The target was a CARD domain-containing protein from Poeciliinae.

Target sequence: MNKEKLFKVRSEFVERVSEEILKRLLDDLLSDQVFTQSEMEGILQKNQTREDKARNTIDAVMKKGQRACRLMIRRLHHRDPTLFNQLGQFSSDVCSDGEPPGSGSDGLK

Starting minibinder: SLMRIINEYIEDYRQDNPEVYRAGRRLRRRYRRGGFTAAERRELLRVARKYADEEQDFARFVRRVVAAQ

A model of the two together, with the target as the first chain:
């Protein structure tokens, strides 16, 4: 499910994520022990464009498994809630985590 | 902590992969009490190998926990 959620939003994530947010996500995933320092440096050094860095990040996370995917989804939600909501399919799938609807606000989901 | 990660493998895989889910529950039971039988060790490592390509972190984690016992 988490891997499927990321796969569904892959193209739009690659197109839209800013380099600033991507670097913050990589720091979070390093802290979560999803990536090692060597893996993070490889992504940043081997990929010159923002889109290539984003592509290699999400693809690597999906290969790591469902736990890694869940952690990336949660970190993206915290780091860029606007993008998180704009991914659409991704936002509707987040409701399955048991998060209640806002008390009348739609902007934070 | 290893117990937190074990619980995450149980929670994340309940509906997605029964073998990983059962492996997580097996790890939790034995981590609390210590000691794997040879049969338990073989089964955990079999599951880790079976899913190594699509669950790389799980496979690595199982190998680490089993080796520490």
């Amino acid at each position: 499910m988490n891997k499927e959620k990321l796969f569904k939003v892959r193209s739009e994530f690659v197109e839209r994520v800013s380099e600033e947010i991507l670097k913050r996500l990589l720091d979070d995933l390093l802290s979560d022990q999803v990536f090692t320092q060597s893996e993070m440096e490889g992504i940043l050094q081997k990929n010159q464009t923002r889109e290539d860095k984003a592509r290699n990040t999400i693809d690597a996370v999906m290969k790591k498994g469902q736990r890694a995917c869940r952690l990336m989804i949660r970190r993206l939600h915290h780091r860029d809630p606007t993008l998180f909501n704009q991914l659409g399919q991704f936002s509707s799938d987040v409701c399955s985590d048991g998060e209640p609807p806002g008390s009348g606000s739609d902007g934070l989901k | 902590s290893l117990m937190r990660i074990i619980n995450e493998y149980i929670e994340d895989y309940r509906q997605d992969n029964p073998e990983v889910y059962r492996a997580g529950r097996r790890l939790r039971r034995r981590y609390r009490r210590g000691g794997f039988t040879a049969a338990e060790r073989r089964e955990l490592l079999r599951v880790a190998r079976k899913y190594a390509d699509e669950e790389q972190d799980f496979a690595r984690f199982v190998r680490r926990v089993v080796a520490a016992q």

All structures and changes in binding described here were computed, and none was confirmed by measurement.

The first design combined the binder mutations Ile5Ser, Glu54Gly and Glu55Ala, and was expected to bind far more weakly than the starting sequence, which remained the incumbent. Ile5 had rested against the target's Arg67, the backbone of Glu54 had hydrogen-bonded to target Lys3, and Glu55 had lain against target Gly65 while bonding to the main chain of Gln66. With all three shortened, no reliable bound arrangement emerged.

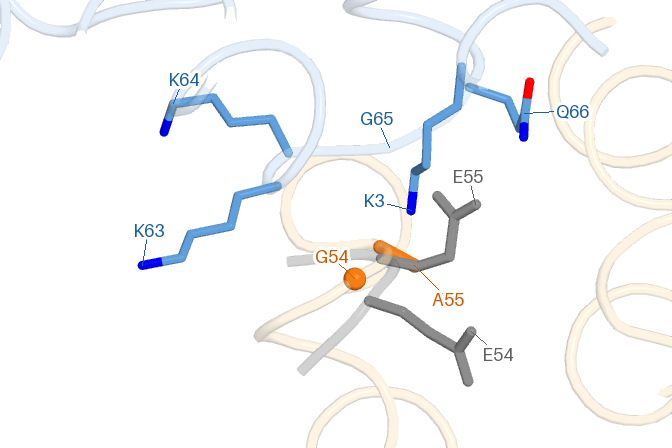
Glu54Gly and Glu55Ala near target Lys3, Gly65 and Gln66, with old side chains gray, new ones orange and target residues blue. Only one of the repeated predictions is pictured each time, with dashes for its possible hydrogen bonds; the text counts only contacts that most of the models share.

Ile5Ala, Asp12Glu and Glu54Ser together seemed, in the model, to hurt binding severely. Asp12, in the first helix, had formed a salt bridge with the target's Arg70. Glutamate kept the charge but extended its reach, while alanine offered target Arg67 less surface than isoleucine. The complex was too uncertain to show which mattered.

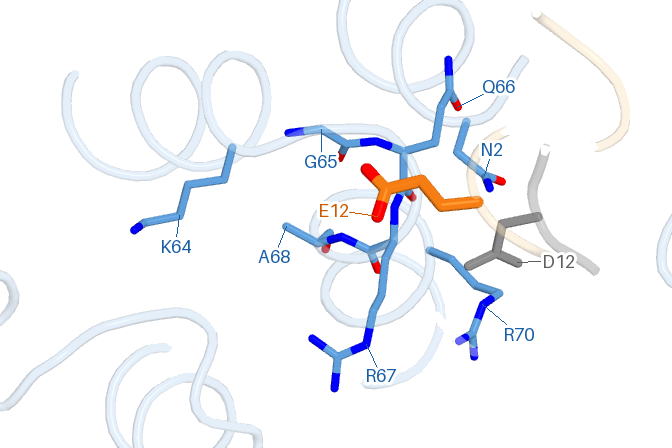
Asp12Glu beside target Gln66, Arg67 and Arg70.

The predicted effect of Glu55Lys with Gln56Glu was strongly unfavorable, and the binder could not be placed reliably. Gln56, early in the fourth helix, had touched target Lys63 and shared a backbone hydrogen bond with Lys64. Lysine at loop position 55 could not accept a hydrogen bond as glutamate did, and this basic patch may also have repelled it.

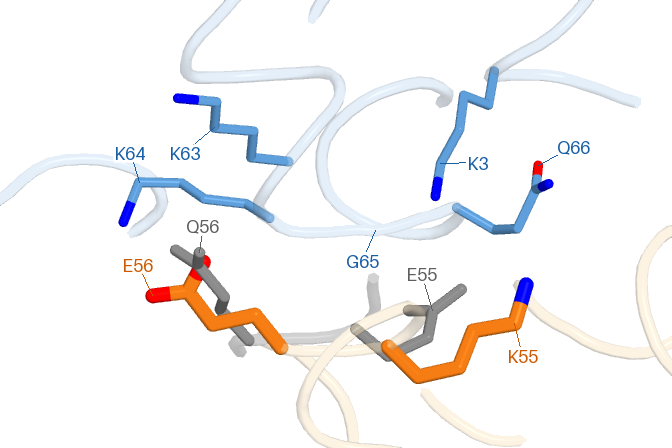
Glu55Lys and Gln56Glu beside target Lys63 through Gln66.

Glu54Met with Glu55Leu was computed to reduce affinity greatly, leaving no dependable model of the complex. Two acids near the target's lysines had become hydrophobic, and leucine had no polar group for the backbone of target Gln66. Nonpolar bulk was apparently a poor substitute here.

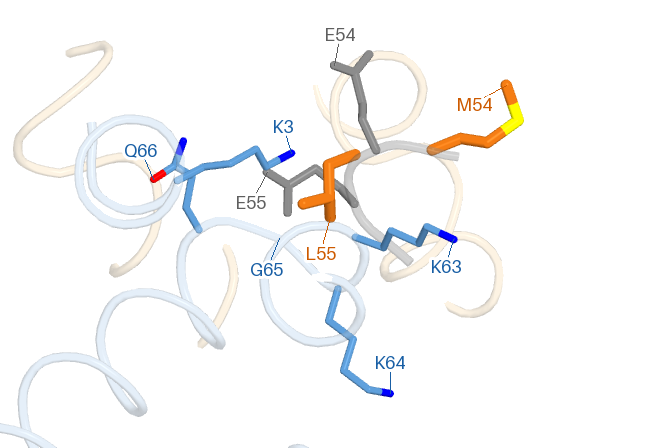
Glu54Met and Glu55Leu near target Lys3, Gly65 and Gln66.

Taken alone, Gly24Ala was predicted to bind more tightly, and it became the incumbent. Neither residue at this position in the second helix made steady contact with the target, although the binder's Asp12 now also touched target Arg67. Alanine favors a helix more than glycine does, so a steadier fold was a plausible explanation.

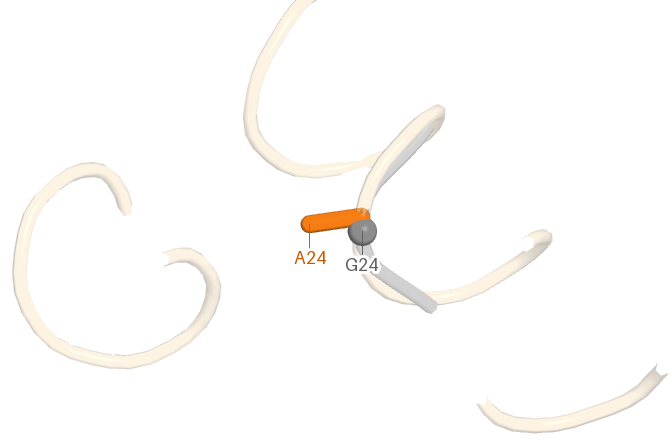
Gly24Ala, with no target residue close enough to be drawn.

For Glu8Ala with Gln15Asn, binding was expected to be far weaker than the incumbent's. Glu8, in the first helix, had formed salt bridges with both Arg67 and Arg70 of the target, whereas alanine only grazed Arg67. Loop position 15 had no steady contact before or after, making the lost bridges the likelier cause.

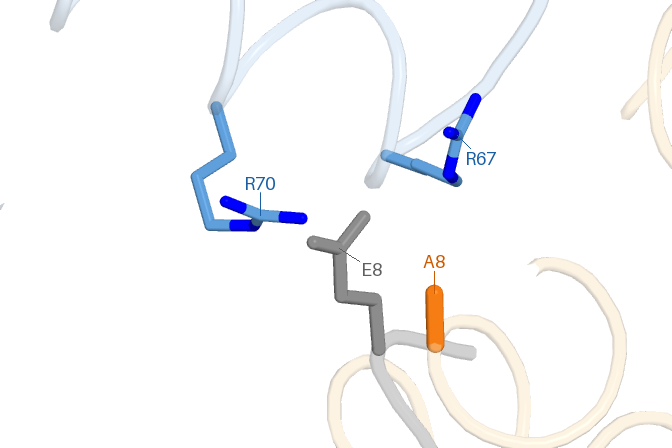
Glu8Ala beside target Arg67 and Arg70.

Glu8Pro appeared to hurt predicted binding. Proline lay against target Arg67 but formed neither salt bridge, and the binder's Tyr9 and Asp12 lost their contacts with that arginine. Proline also tends to distort helices, so the contacts did not explain why this loss was milder than the preceding one.

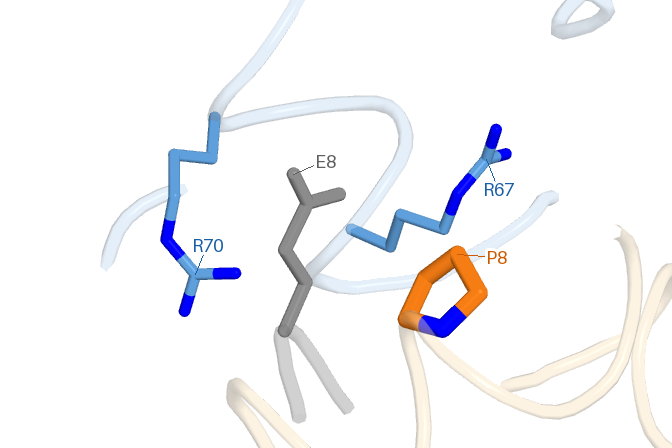
Glu8Pro beside target Arg67 and Arg70.

The computed effect of Ile5Val, Glu8Val and Glu54Asp was highly unfavorable. The binder shifted on the target, and Val5 no longer held Arg67. Val8 touched that arginine without offering it a countercharge. Asp54 preserved the backbone bond to target Lys3, which pointed toward the first helix as the source of the loss.

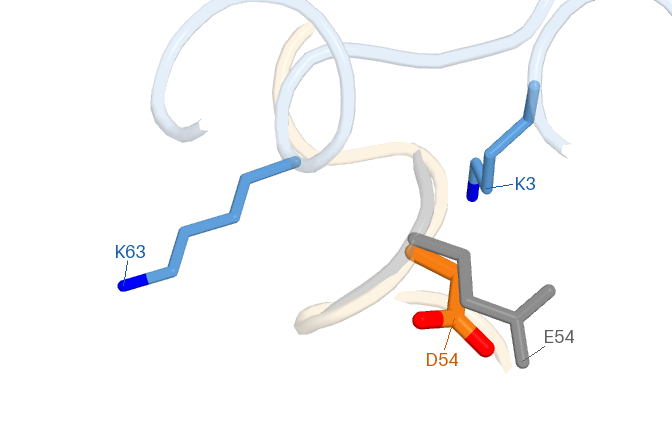
Glu54Asp near target Lys3 and Lys63.

Glu8Leu with Asp12Gln was modelled as sharply lowering affinity. Leu8 only brushed target Arg67, and Gln12 replaced the salt bridge to Arg70 with a hydrogen bond. The binder moved, its Tyr13 gaining contact with target Arg67 and its Gln56 leaving target Lys63. Neutral contacts seemed unable to replace the two acids facing the arginine pair.

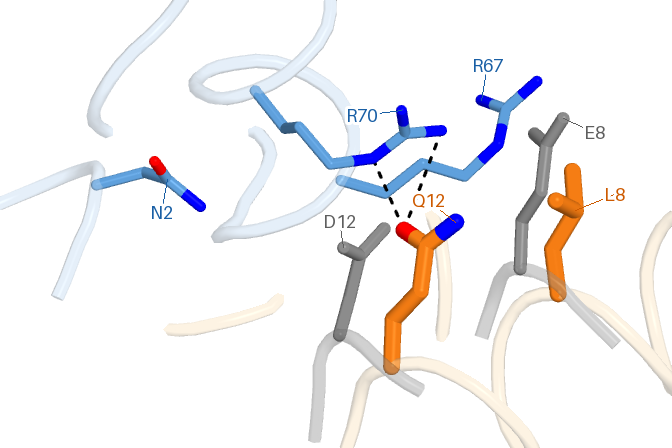
Glu8Leu and Asp12Gln near target Asn2, Arg67 and Arg70.

The design carrying Tyr9Phe and Asp57Asn was predicted to bind more tightly and became the incumbent. Phe9 lay against target Arg67 as tyrosine had. Asn57, in the fourth helix, gave up a salt bridge to target Lys64 but kept the packing and backbone bond there, and added a hydrogen bond to the main chain of target Val34. The binder's Gln56 also gained a bond to Lys64. An amide can donate a hydrogen bond where a carboxylate cannot, which may have helped, though neither mutation was tested alone.

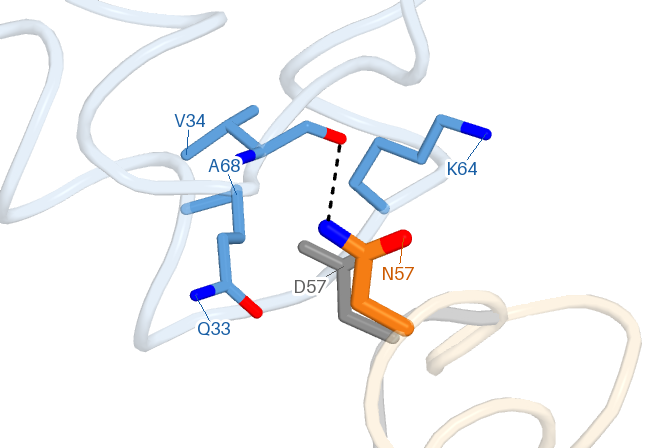
Asp57Asn among target Gln33, Val34, Lys64 and Ala68.

With Glu54Gln and Glu55Asp, much weaker binding was expected, and no credible complex was found. Conservative as they looked, the mutations removed one charge and shortened the side chain that had reached the backbone of target Gln66. This corner of the binder may have depended on reach as well as charge.

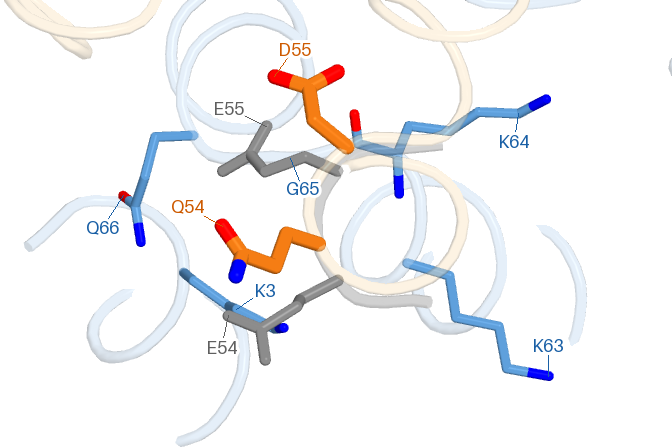
Glu54Gln and Glu55Asp near target Lys3, Gly65 and Gln66.

Glu8Gln seemed to damage modelled binding badly, leaving the binder's placement unresolved. Glutamine has nearly the shape of glutamate but cannot form salt bridges with the target's Arg67 and Arg70. This single mutation gave the clearest indication that the negative charge itself mattered.

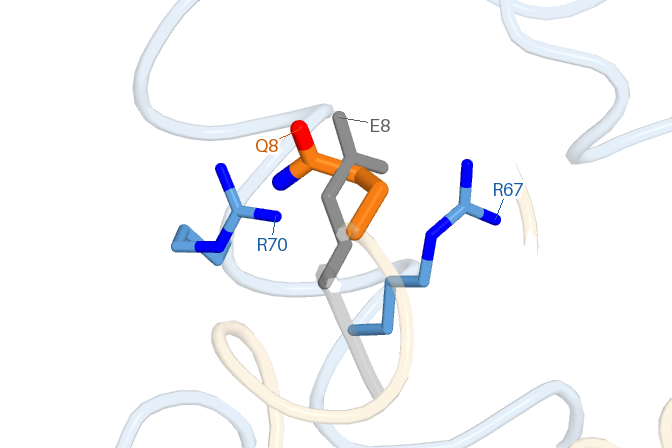
Glu8Gln beside target Arg67 and Arg70.

Tyr13Lys with Arg64Met had a strongly unfavorable predicted effect and gave no trustworthy complex. The binder's Tyr13 had rested on target Gln66 and bonded to the backbone of Gln66 and Arg67, while its Arg64 had only skimmed target Gln33. Lysine brought positive charge toward an already basic surface, a possible cause that could not be separated from the second mutation.

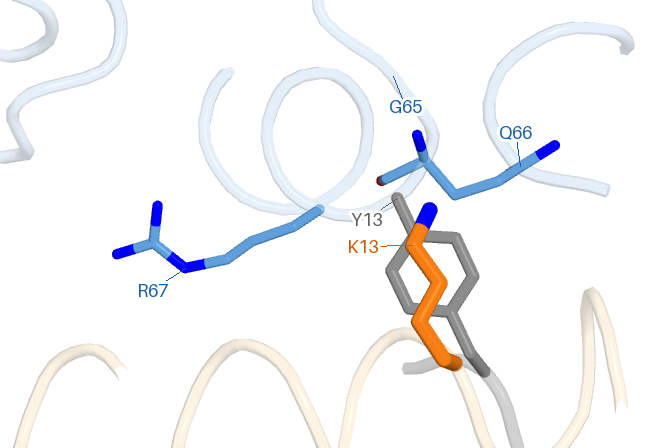
Tyr13Lys beside target Gly65, Gln66 and Arg67.

Ile5Trp with Asn57Asp was computed to lower affinity substantially. Trp5 left target Arg67 and made only glancing contact with Gln33. Asp57 recovered its bridge to target Lys64 at the expense of the Val34 bond. The binder's Asp12, Tyr13 and Asp16 gained contacts with Arg67, but Glu8 lost both salt bridges and Phe9 its packing, suggesting that the bulky indole had disturbed the first helix's fit.

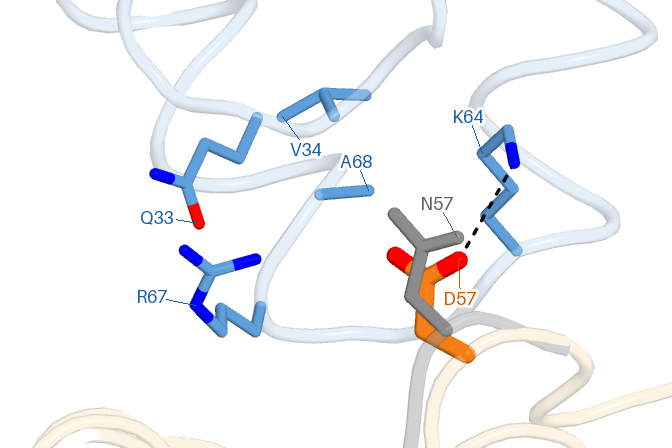
Asn57Asp near target Val34, Lys64 and Arg67.

Together, Glu11Arg, Tyr13Asp and Arg30Tyr were predicted to tighten binding, and this design became the incumbent. Asp13 still touched target Gln66 but lacked tyrosine's hydrogen bonds. Arg11 brought a like charge near target Arg70, and position 30, in the second helix, still made no steady contact. Elsewhere, the binder's Asp12 gained contact with Gln66, and its Asp16 bonded to the backbone of target Met1. A small acid at 13 may have let the helix settle against this basic surface, but no mutation could be credited individually.

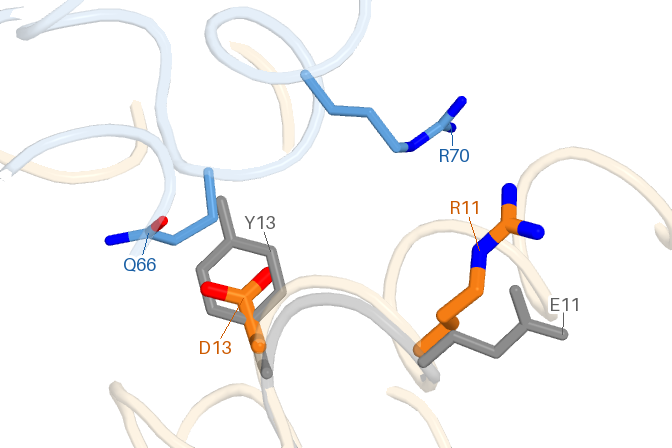
Glu11Arg and Tyr13Asp near target Gln66 and Arg70.

For Glu55Tyr with Asn57Asp, binding was expected to fall far below the incumbent's. Tyr55 only skirted target Lys63, Lys64 and Gly65, without the bond to Gln66. Asp57 formed a bridge to target Arg67 but lost its hydrogen bonds to Val34 and Lys64. The binder's Asp13, Asp16 and Glu54 also lost interactions, so the new ion pair apparently could not repay the wider disruption.

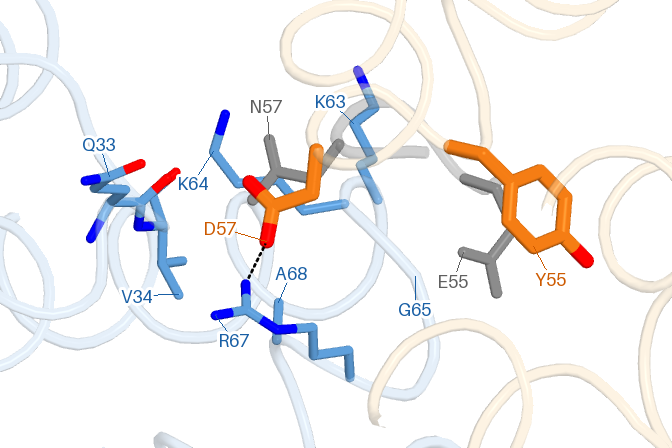
Glu55Tyr and Asn57Asp near target Val34, Lys64, Gly65 and Arg67.

Asn57Glu appeared to harm predicted binding greatly. The longer acid kept its hold on target Lys64 and reached Arg67 to form a salt bridge. However, the bond to target Val34 disappeared, as did those from the binder's Glu55 to Gln66 and from its Gln56 side chain to Lys64. This local network seemed to be worth more than an added charge pair.

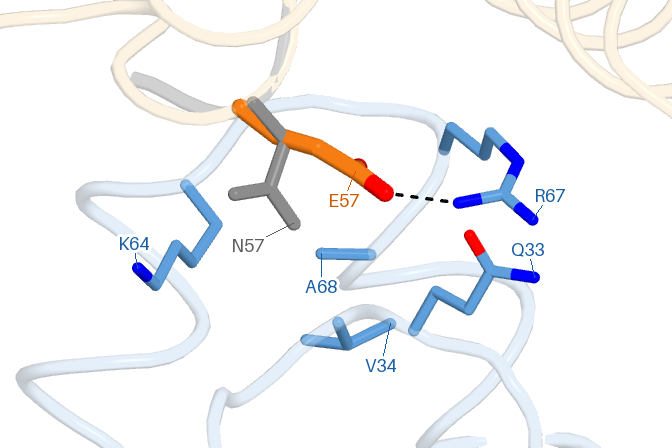
Asn57Glu near target Val34, Lys64 and Arg67.

The computed effect of Gln56Glu was about neutral, and the incumbent was retained. The backbone bonds to target Lys63 and Lys64 survived, and the side-chain hydrogen bond to Lys64 became a salt bridge. Proximity to the target's Glu39 may have cancelled any gain. This tolerance suggested that Glu55Lys had been the damaging member of the earlier pair, although the background had since changed.

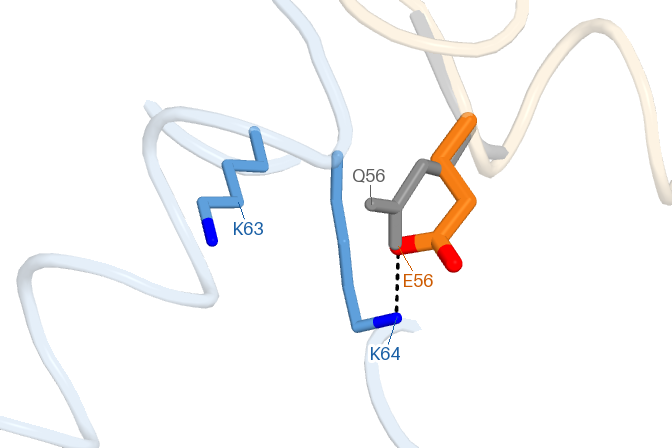
Gln56Glu beside target Lys63 and Lys64.

The best design overall carried Tyr9Phe, Glu11Arg, Tyr13Asp, Gly24Ala, Arg30Tyr and Asp57Asn. It was predicted to bind far better than the starting sequence, with a confidently modelled interface.

Final minibinder: SLMRIINEFIRDDRQDNPEVYRAARRLRRYYRRGGFTAAERRELLRVARKYADEEQNFARFVRRVVAAQ

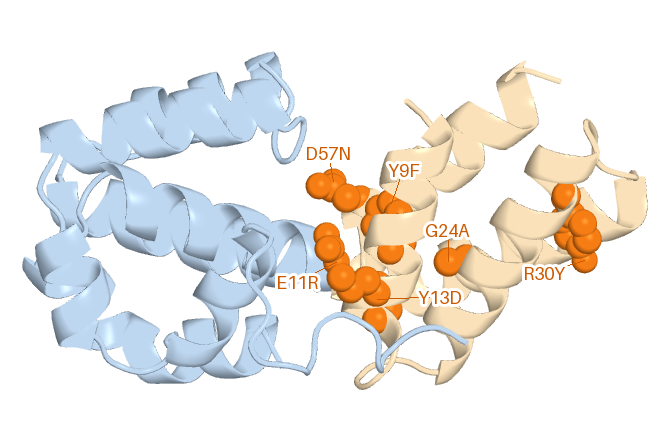
The final complex, with the target pale blue, the binder pale orange and the side chains that differ from the start shown as orange spheres.

The predictions favored a binder that gripped the target's stretch from Lys63 to Arg70 with two elements. The first helix needed acid facing Arg67 and Arg70, most clearly Glu8, supported by Asp12. Ile5 and Phe9 supplied nonpolar packing against Arg67, while Asp13 and Asp16 lay against Gln66. Every design that removed the charge at 8 or resized Ile5 fared worse, though Ile5 was never changed alone.

The second element, binder residues 54 to 57, relied largely on hydrogen bonds involving the main chain. The models favored keeping Glu54 and Glu55, accepted glutamine or glutamate at 56, and preferred a short amide at 57 that could reach target Val34. At the margins, the binder's Ile10 touched target Leu108, its Arg60 paired with Glu39, and its Arg64 bonded to Gln33. Away from the interface, alanine was preferred to glycine at helical position 24. The changes to avoid were neutral residues at 8, replacements for Glu55, probably lysine at 13, and added salt bridges that came at the cost of the hydrogen bonds around 55 to 57.